# Side-chain edits to a minibinder against KdsD

The binder covers a largely helical surface of arabinose 5-phosphate isomerase KdsD from Thalassovita. Leucine, isoleucine and methionine side chains make much of this surface nonpolar, with a few basic residues and some exposed loop backbone among them. The 88-residue minibinder meets it mainly through its first, second and fourth helices.

Target sequence: MPDLAKLERALSGGSMNKPKTMAQIIRKRRFHFVSPDETARKACKVMNNRKLGAVPVVDADNNLLGMISERDIVRRCIGERRRTALTPISEVMTQNPVFGDPDDTVIIAMAKMMQNHIRHLPIVKDGKVLGCISIREVINELSYMAMKNLGMVETGLKELETA

Starting design: SPLILLLIVRVPALYYYLTGSGKGHIYFNELVYLHLNNPDFDKMKKIVKEIEKEVDEVEEKDEDIRETKKMAQFLIDAALKQIEKAIQ

Backbone model:
């Protein structure tokens, strides 16, 4: 594992293009979650309606209990011949999920997701879920930084508008 | 160069998104290590070219994958150009 502190200092050392933190990214949006006593069917509805591959599972006090993903439902509900309408989320969710800190940069979040083979990272402070970020959102931020540093943001934005 | 570093950090993340392969983590570690500790731009170029070949082979299943692949190819090309400048 590379020295992430050294990496971040090198990236921040001369420039306006400092990596955003998880707090900065999640502040602009609502996040979606489910309760452990809801059904796998409810989790499917939330994920489908919001176009998410996974969502955090939280208790009434917003403590992180787990993550539930499309893969969890396929492997632990449907693949085990359980009905999604009758199966509690707590019985099929991933327990003790890897999570990020609000002060983690997009670089740290990327490293956590790649190392742990996950595409969604819940952001947690003092046990409480503040949001959830996808690898796609991380990649979009990193790509924007690269384009901006190469003087290509203006051209890239124009091309996206006409596509 | 900070620009080379920015580019070589992002390319493995895009590779990981497109392929789901654990190699993304390995590529990230190697490229960052080489840049920060003992720069070997010829080796970095070889690694980025290997990523490029694998990205080019990704099936364009839907619009999201197609657009992300285009972004990855764009950033890979930019990274290779910057690495080649550093070799000269």
């Amino acid at each position: 594992m590379p020295d992430l502190a050294k990496l971040e200092r090198a990236l921040s050392g001369g420039s306006m293009n400092k990596p955003k933190t998880m707090a900065q990214i999640i502040r602009k949006r609502r996040f979606h979650f489910v309760s452990p006593d809801e059904t796998a069917r409810k989790a499917c509805k939330v994920m489908n309606n919001r176009k998410l591959g996974a969502v955090p599972v939280v208790d009434a006090d917003n403590n992180l209990l787990g993550m539930i993903s499309e893969r969890d439902i396929v492997r632990r509900c449907i693949g085990e011949r359980r009905r999604t309408a009758l199966t509690p989320i707590s019985e099929v969710m991933t327990q003790n999920p890897v999570f990020g800190d609000p002060d983690d940069t997009v670089i740290i979040a990327m490293a956590k997701m790649m190392q742990n083979h996950i595409r969604h990272l819940p952001i947690v402070k003092d046990g409480k879920v503040l949001g959830c970020i996808s690898i796609r959102e991380v990649i979009n931020e990193l790509s924007y930084m690269a384009m901006k540093n190469l003087g290509m943001v203006e051209t890239g934005l124009k091309e996206l508008e006409t596509a | 160069s900070p620009l080379i570093l920015l580019l070589i950090v992002r390319v493995p993340a895009l590779y990981y998104y497109l392929t789901g392969s654990g190699k993304g983590h390995i590529y990230f570690n190697e490229l960052v290590y080489l840049h920060l500790n003992n720069p070997d731009f010829d080796k970095m170029k070889k690694i980025v070219k290997e990523i490029e070949k694998e990205v080019d082979e990704v099936e364009e299943k839907d619009e999201d994958i197609r657009e992300t692949k285009k972004m990855a190819q764009f950033l890979i090309d930019a990274a290779l150009k910057q690495i080649e400048k550093a070799i000269q």

All structures and effects on binding are computed by a model, not measured. Each design is made from, and compared with, the best one so far, called the reference, which is initially the starting design.

## L14Q and Y17K

With L14Q and Y17K, predicted affinity is far lower. In the reference, both helix 1 residues touch target I139, and Y17 also lies against target I135 and R136 while its backbone hydrogen-bonds to target R119. The variant has no reliable pose. Polar replacements probably suit this nonpolar patch poorly, especially a lysine near arginines.

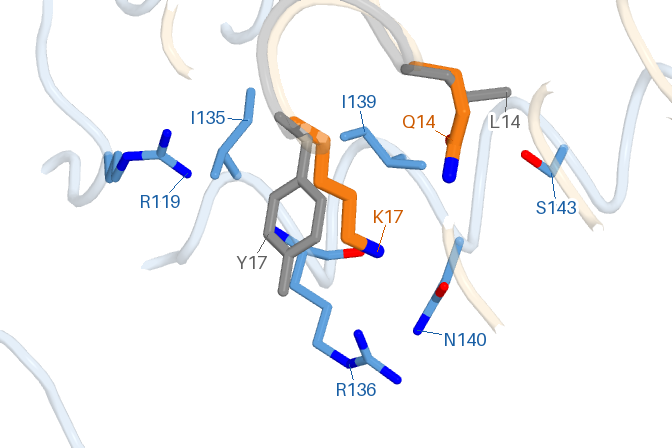
Y17K and L14Q overlaid on the reference pose near target R119, I135, R136 and I139, with old side chains gray, new ones orange and target residues blue. Each close-up shows one of several predicted models, with close polar atoms joined by dashes; the text follows the consensus of the predictions, so the two can differ.

## L7M and F28A

The design carrying L7M and F28A is much less likely to bind, by the model, and cannot be placed with confidence. Binder L7 only grazes target L150, whereas F28 on helix 2 sits among target P2, L7, M110, A111 and M114. Removing that ring is the likelier cause, although the edits are not separated.

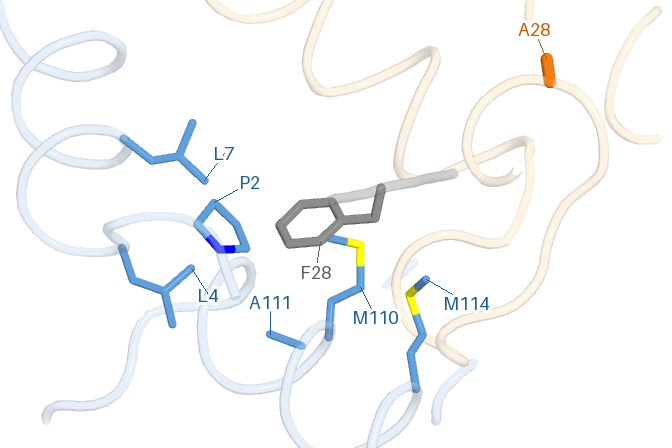
F28A overlaid on the reference pose, among target P2, L4, L7, M110, A111 and M114.

## N29H and N37D

Combining N29H with N37D lowers predicted affinity sharply. Binder N29 on helix 2 originally touches target P2, and the loop residue N37 hydrogen-bonds to target K6. No dependable pose emerges for the variant. Since an aspartate might be expected to suit a nearby lysine, the old contacts do not explain the loss.

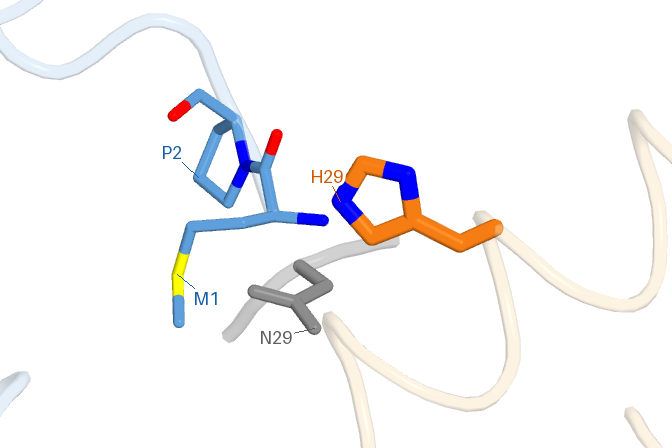
N29H superimposed on the reference pose beside target M1 and P2.

## L3V and Y16N

Predicted affinity is far lower after L3V and Y16N, both in helix 1. In the reference, L3 rests on target L150, while Y16 contacts target M114, H117 and I135 and hydrogen-bonds to the backbone of target I118. The new contacts are uncertain, but asparagine is probably too small and polar to stand in for the ring.

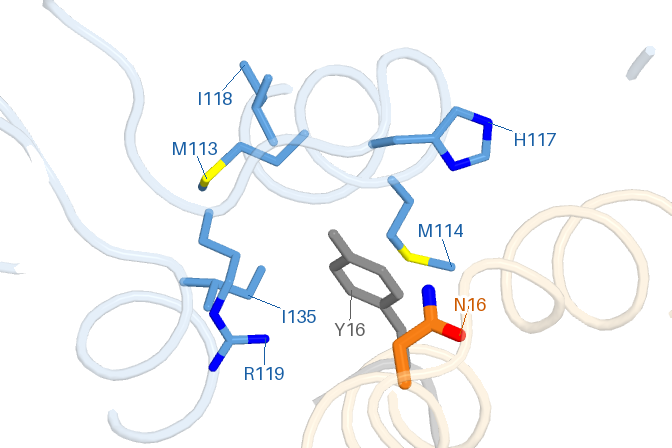
Y16N with target M113, M114, H117, I118, R119 and I135.

## N29E and L36M

Together, N29E and L36M give higher predicted affinity. On binder helix 2, E29 keeps the contact with target P2 and adds target M1. M36 stays against target K6, loses the backbone hydrogen bond to it, and trades target L7 for A10. Elsewhere, binder R10 loses target M145 and binder F28 loses target P2.

The longer, flexible side chains may fit the target's N-terminal region better, though neither edit can be credited alone. Both are carried forward in the new reference.

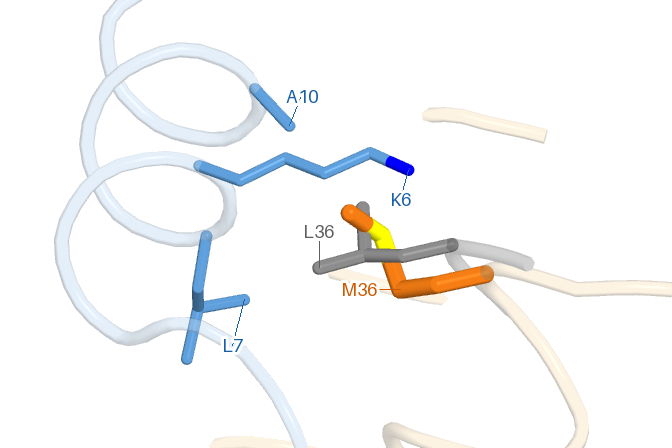
L36M beside target K6, L7 and A10.

## L5T and L14K

L5T and L14K make binding much less likely, by the model. In the starting design, these helix 1 leucines cover separate patches: L5 meets target L7, A10 and L11, and L14 meets target I139. The variant's placement is unresolved. Both polar replacements of L14 accompany large losses, suggesting a need for nonpolar contact, although each comes with another edit.

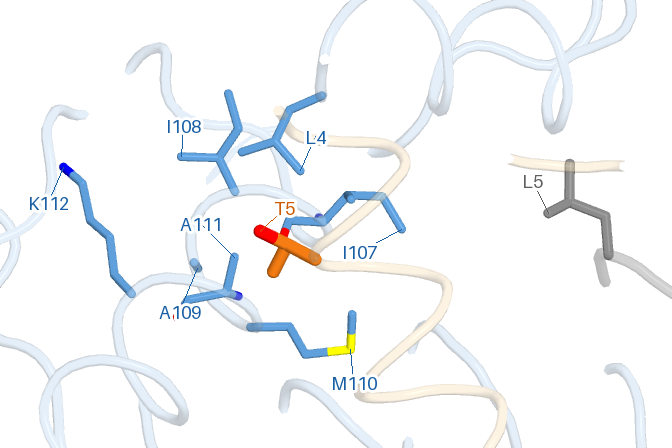
L5T overlaid on the reference pose, with target L4 and I107 through K112.

## L7Q and T68I

The pair L7Q and T68I leaves predicted affinity far lower, with no trustworthy pose. Binder L7 has no persistent target contact in the reference, while T68 on helix 4 hydrogen-bonds to target R136. Isoleucine lacks the hydroxyl for such a bond, and glutamine at position 7 could also disturb the binder's own packing.

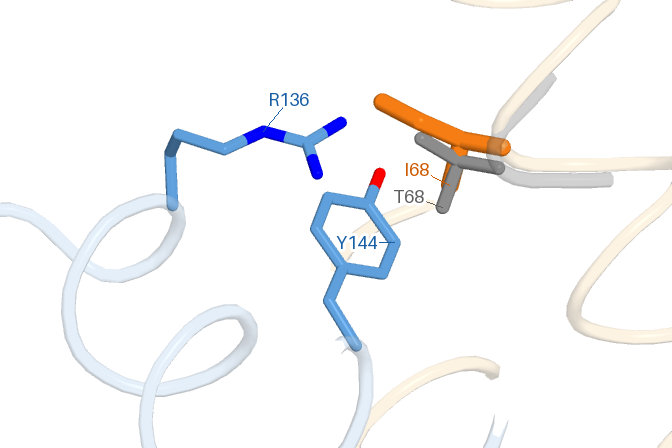
T68I superimposed on the reference pose, with target R136 and Y144.

## L3V and F28S

By the model, a binder with L3V and F28S is far less likely to bind. L3 makes no consistent contact in this reference, but F28 nestles against target L4, L7, M110 and M114. The model finds no convincing arrangement for the variant. Serine, like alanine, would probably leave this hydrophobic site unfilled, although a contribution from L3V cannot be excluded.

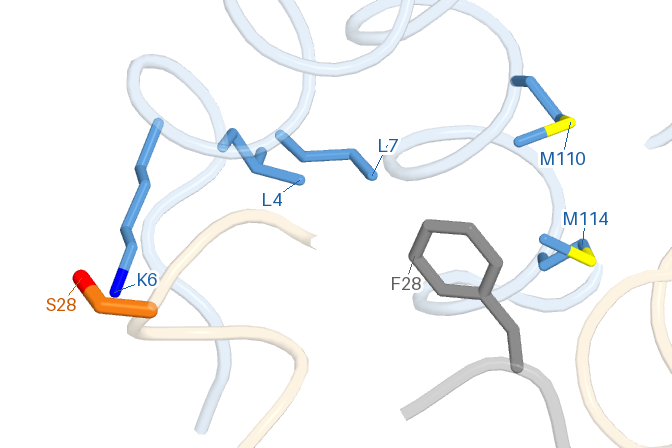
F28S overlaid on the reference pose, among target L4, K6, L7, M110 and M114.

## M36L and D64E

Predicted affinity falls steeply with M36L and D64E. In the reference, M36 touches target K6 and A10, and D64 on helix 4 forms a salt bridge with target R136. The new side chains cannot be located reliably. Both edits are conservative, and one restores the starting leucine, so the contacts offer little explanation.

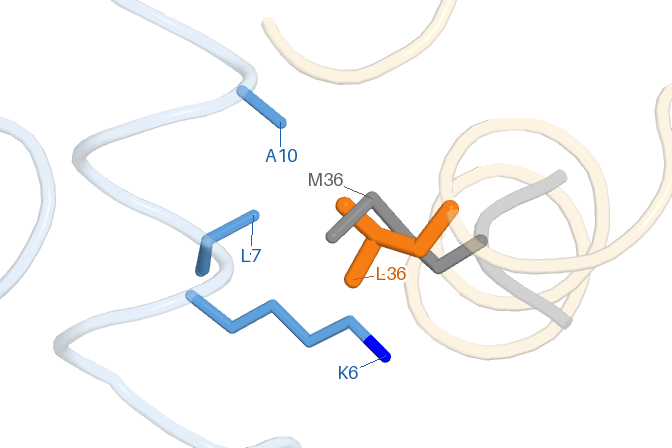
M36L beside target K6, L7 and A10.

## R10T and E29N

With R10T and E29N, predicted affinity is far higher. T10 on helix 1 keeps arginine's contact with target L142 but gives up the hydrogen bond to its backbone. The restored N29 retains target P2 and loses target M1. Meanwhile, binder L3 gains target N149, and binder L6 gains target M145 and A146.

A plausible reading is that the smaller residue lets helix 1 settle against the target helix, outweighing a lost hydrogen bond, though R10T is not tested alone. This design becomes the reference, retaining M36.

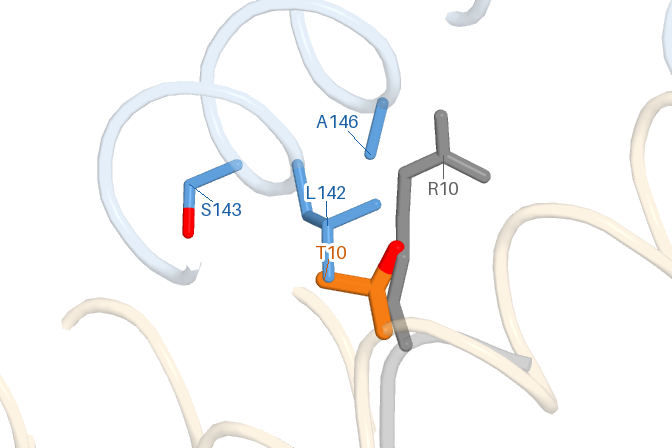
R10T with target L142, S143 and A146.

## G24Y and H25M

Introducing G24Y and H25M into helix 2 makes the design less likely to bind, by the model. Where glycine scarcely reaches target M114, Y24 contacts target M114 and H117, hydrogen-bonding to the former's backbone and to the latter. M25 keeps histidine's contacts with target M114 and Q115. However, binder F28 loses target L4 and binder V32 loses target L7, suggesting that the local gain displaces the rest of the helix.

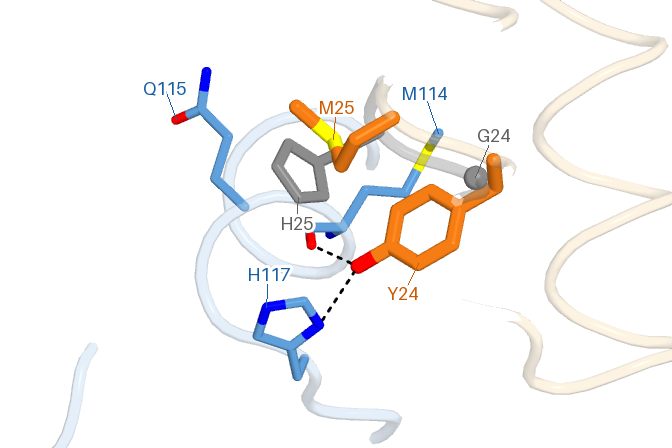
H25M and G24Y with target M114, Q115 and H117.

## P12A and E59D

P12A and E59D leave predicted affinity essentially unchanged. Position 12 in helix 1 only brushes target M114 as either residue, and binder loop position 59 has no lasting contact before or after. Binder K70 gains contact and a hydrogen bond with target A163, while binder L5 loses target A10. Both edited sites appear peripheral, and the reference stands.

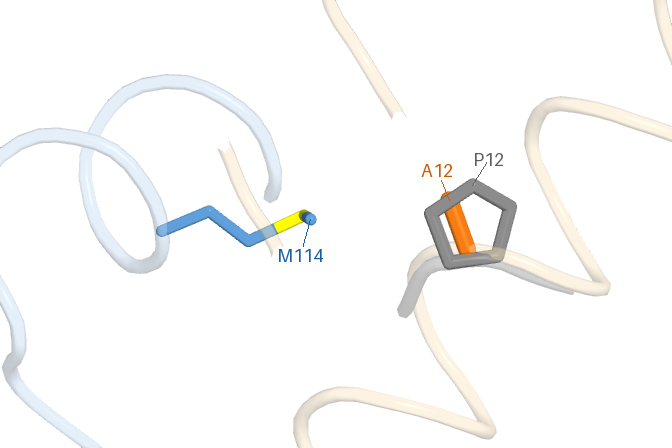
P12A beside target M114.

## Y17I and F28A

The model rates the design with Y17I and F28A as much less likely to bind. I17 still touches target I135, R136 and I139, but tyrosine's hydrogen bonds to target R119 and R136 are gone. A28 keeps only a faint contact with target M114 out of the cluster that phenylalanine covers. Binder Y16 also loses target H117 and its bond to target I118, and binder L6 loses target N149. Removing both rings thus seems to loosen the interface beyond the edited sites.

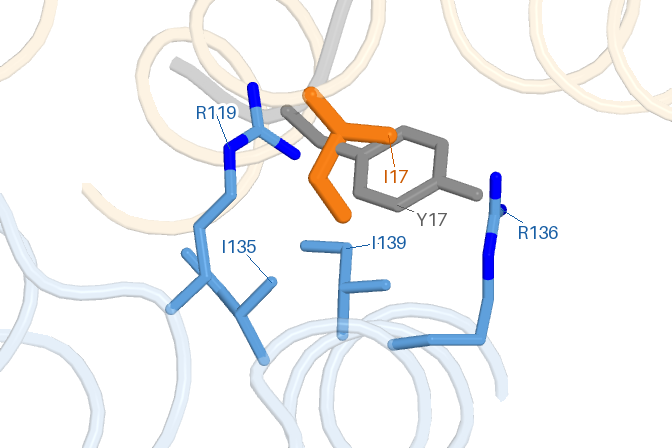
Y17I with target R119, I135, R136 and I139.

## Y16F and G24A

Predicted affinity is about the same with Y16F and G24A. F16 loses the hydrogen bond to the backbone of target I118, but keeps tyrosine's other contacts and adds packing against target M113, I118 and R119. A24 now rests on target M114, while binder L75 loses target S143. Set beside Y16N, this suggests that the ring matters more than its hydroxyl. Neither edit is carried forward.

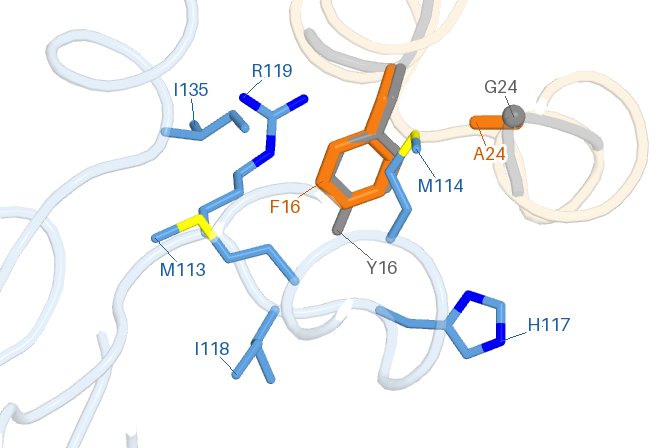
Y16F and G24A with target M113, M114, H117, I118, R119 and I135.

## N29D and D64E

A binder with N29D and D64E is about as likely to bind as the reference, by the model, and does not replace it. D29 still touches target P2, and E64 preserves the salt bridge to target R136 while also lying against it. Glutamate is therefore tolerated here, which suggests that the earlier loss with M36L and D64E reflects M36L or that particular combination of residues.

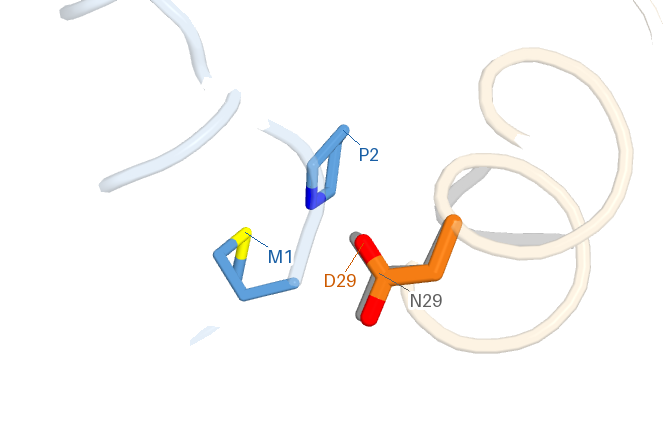
N29D beside target M1 and P2.

## The final design: R10T and L36M

The best design overall is the one produced by R10T and E29N. Because position 29 returns to asparagine, it differs from the start only by R10T and L36M, and its predicted affinity is far higher, with a confidently modelled interface.

Final design: SPLILLLIVTVPALYYYLTGSGKGHIYFNELVYLHMNNPDFDKMKKIVKEIEKEVDEVEEKDEDIRETKKMAQFLIDAALKQIEKAIQ

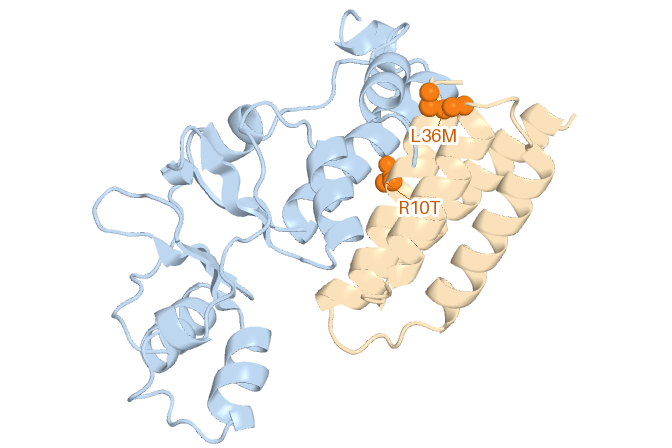
The whole final complex, with the target pale blue, the binder pale orange and side chains that differ from the start as orange spheres.

## What the target asks of a binder

The predictions favor an aromatic core at binder positions 16, 17 and 28, although paired edits make each assignment an inference. F28 covers the nonpolar cluster around target L7, M110 and M114. Position 16 accepts tyrosine or phenylalanine, and Y17 combines packing against target I135 and I139 with hydrogen bonds to target R119 and R136.

Around this core, the favored binder has leucines at 5 and 14, a compact threonine at 10 against target L142, and methionine at 36 beside target K6. On helix 4, an acidic residue at 64 and threonine at 68 give target R136 polar partners. Binder position 29 accommodates asparagine, aspartate or glutamate in the backgrounds examined.

The predictions argue against shrinking the aromatic residues, putting polar side chains in place of the interface leucines, or crowding positions 24 and 25. They favor close nonpolar packing along binder helices 1 and 2 over an extra hydrogen bond that comes at its expense.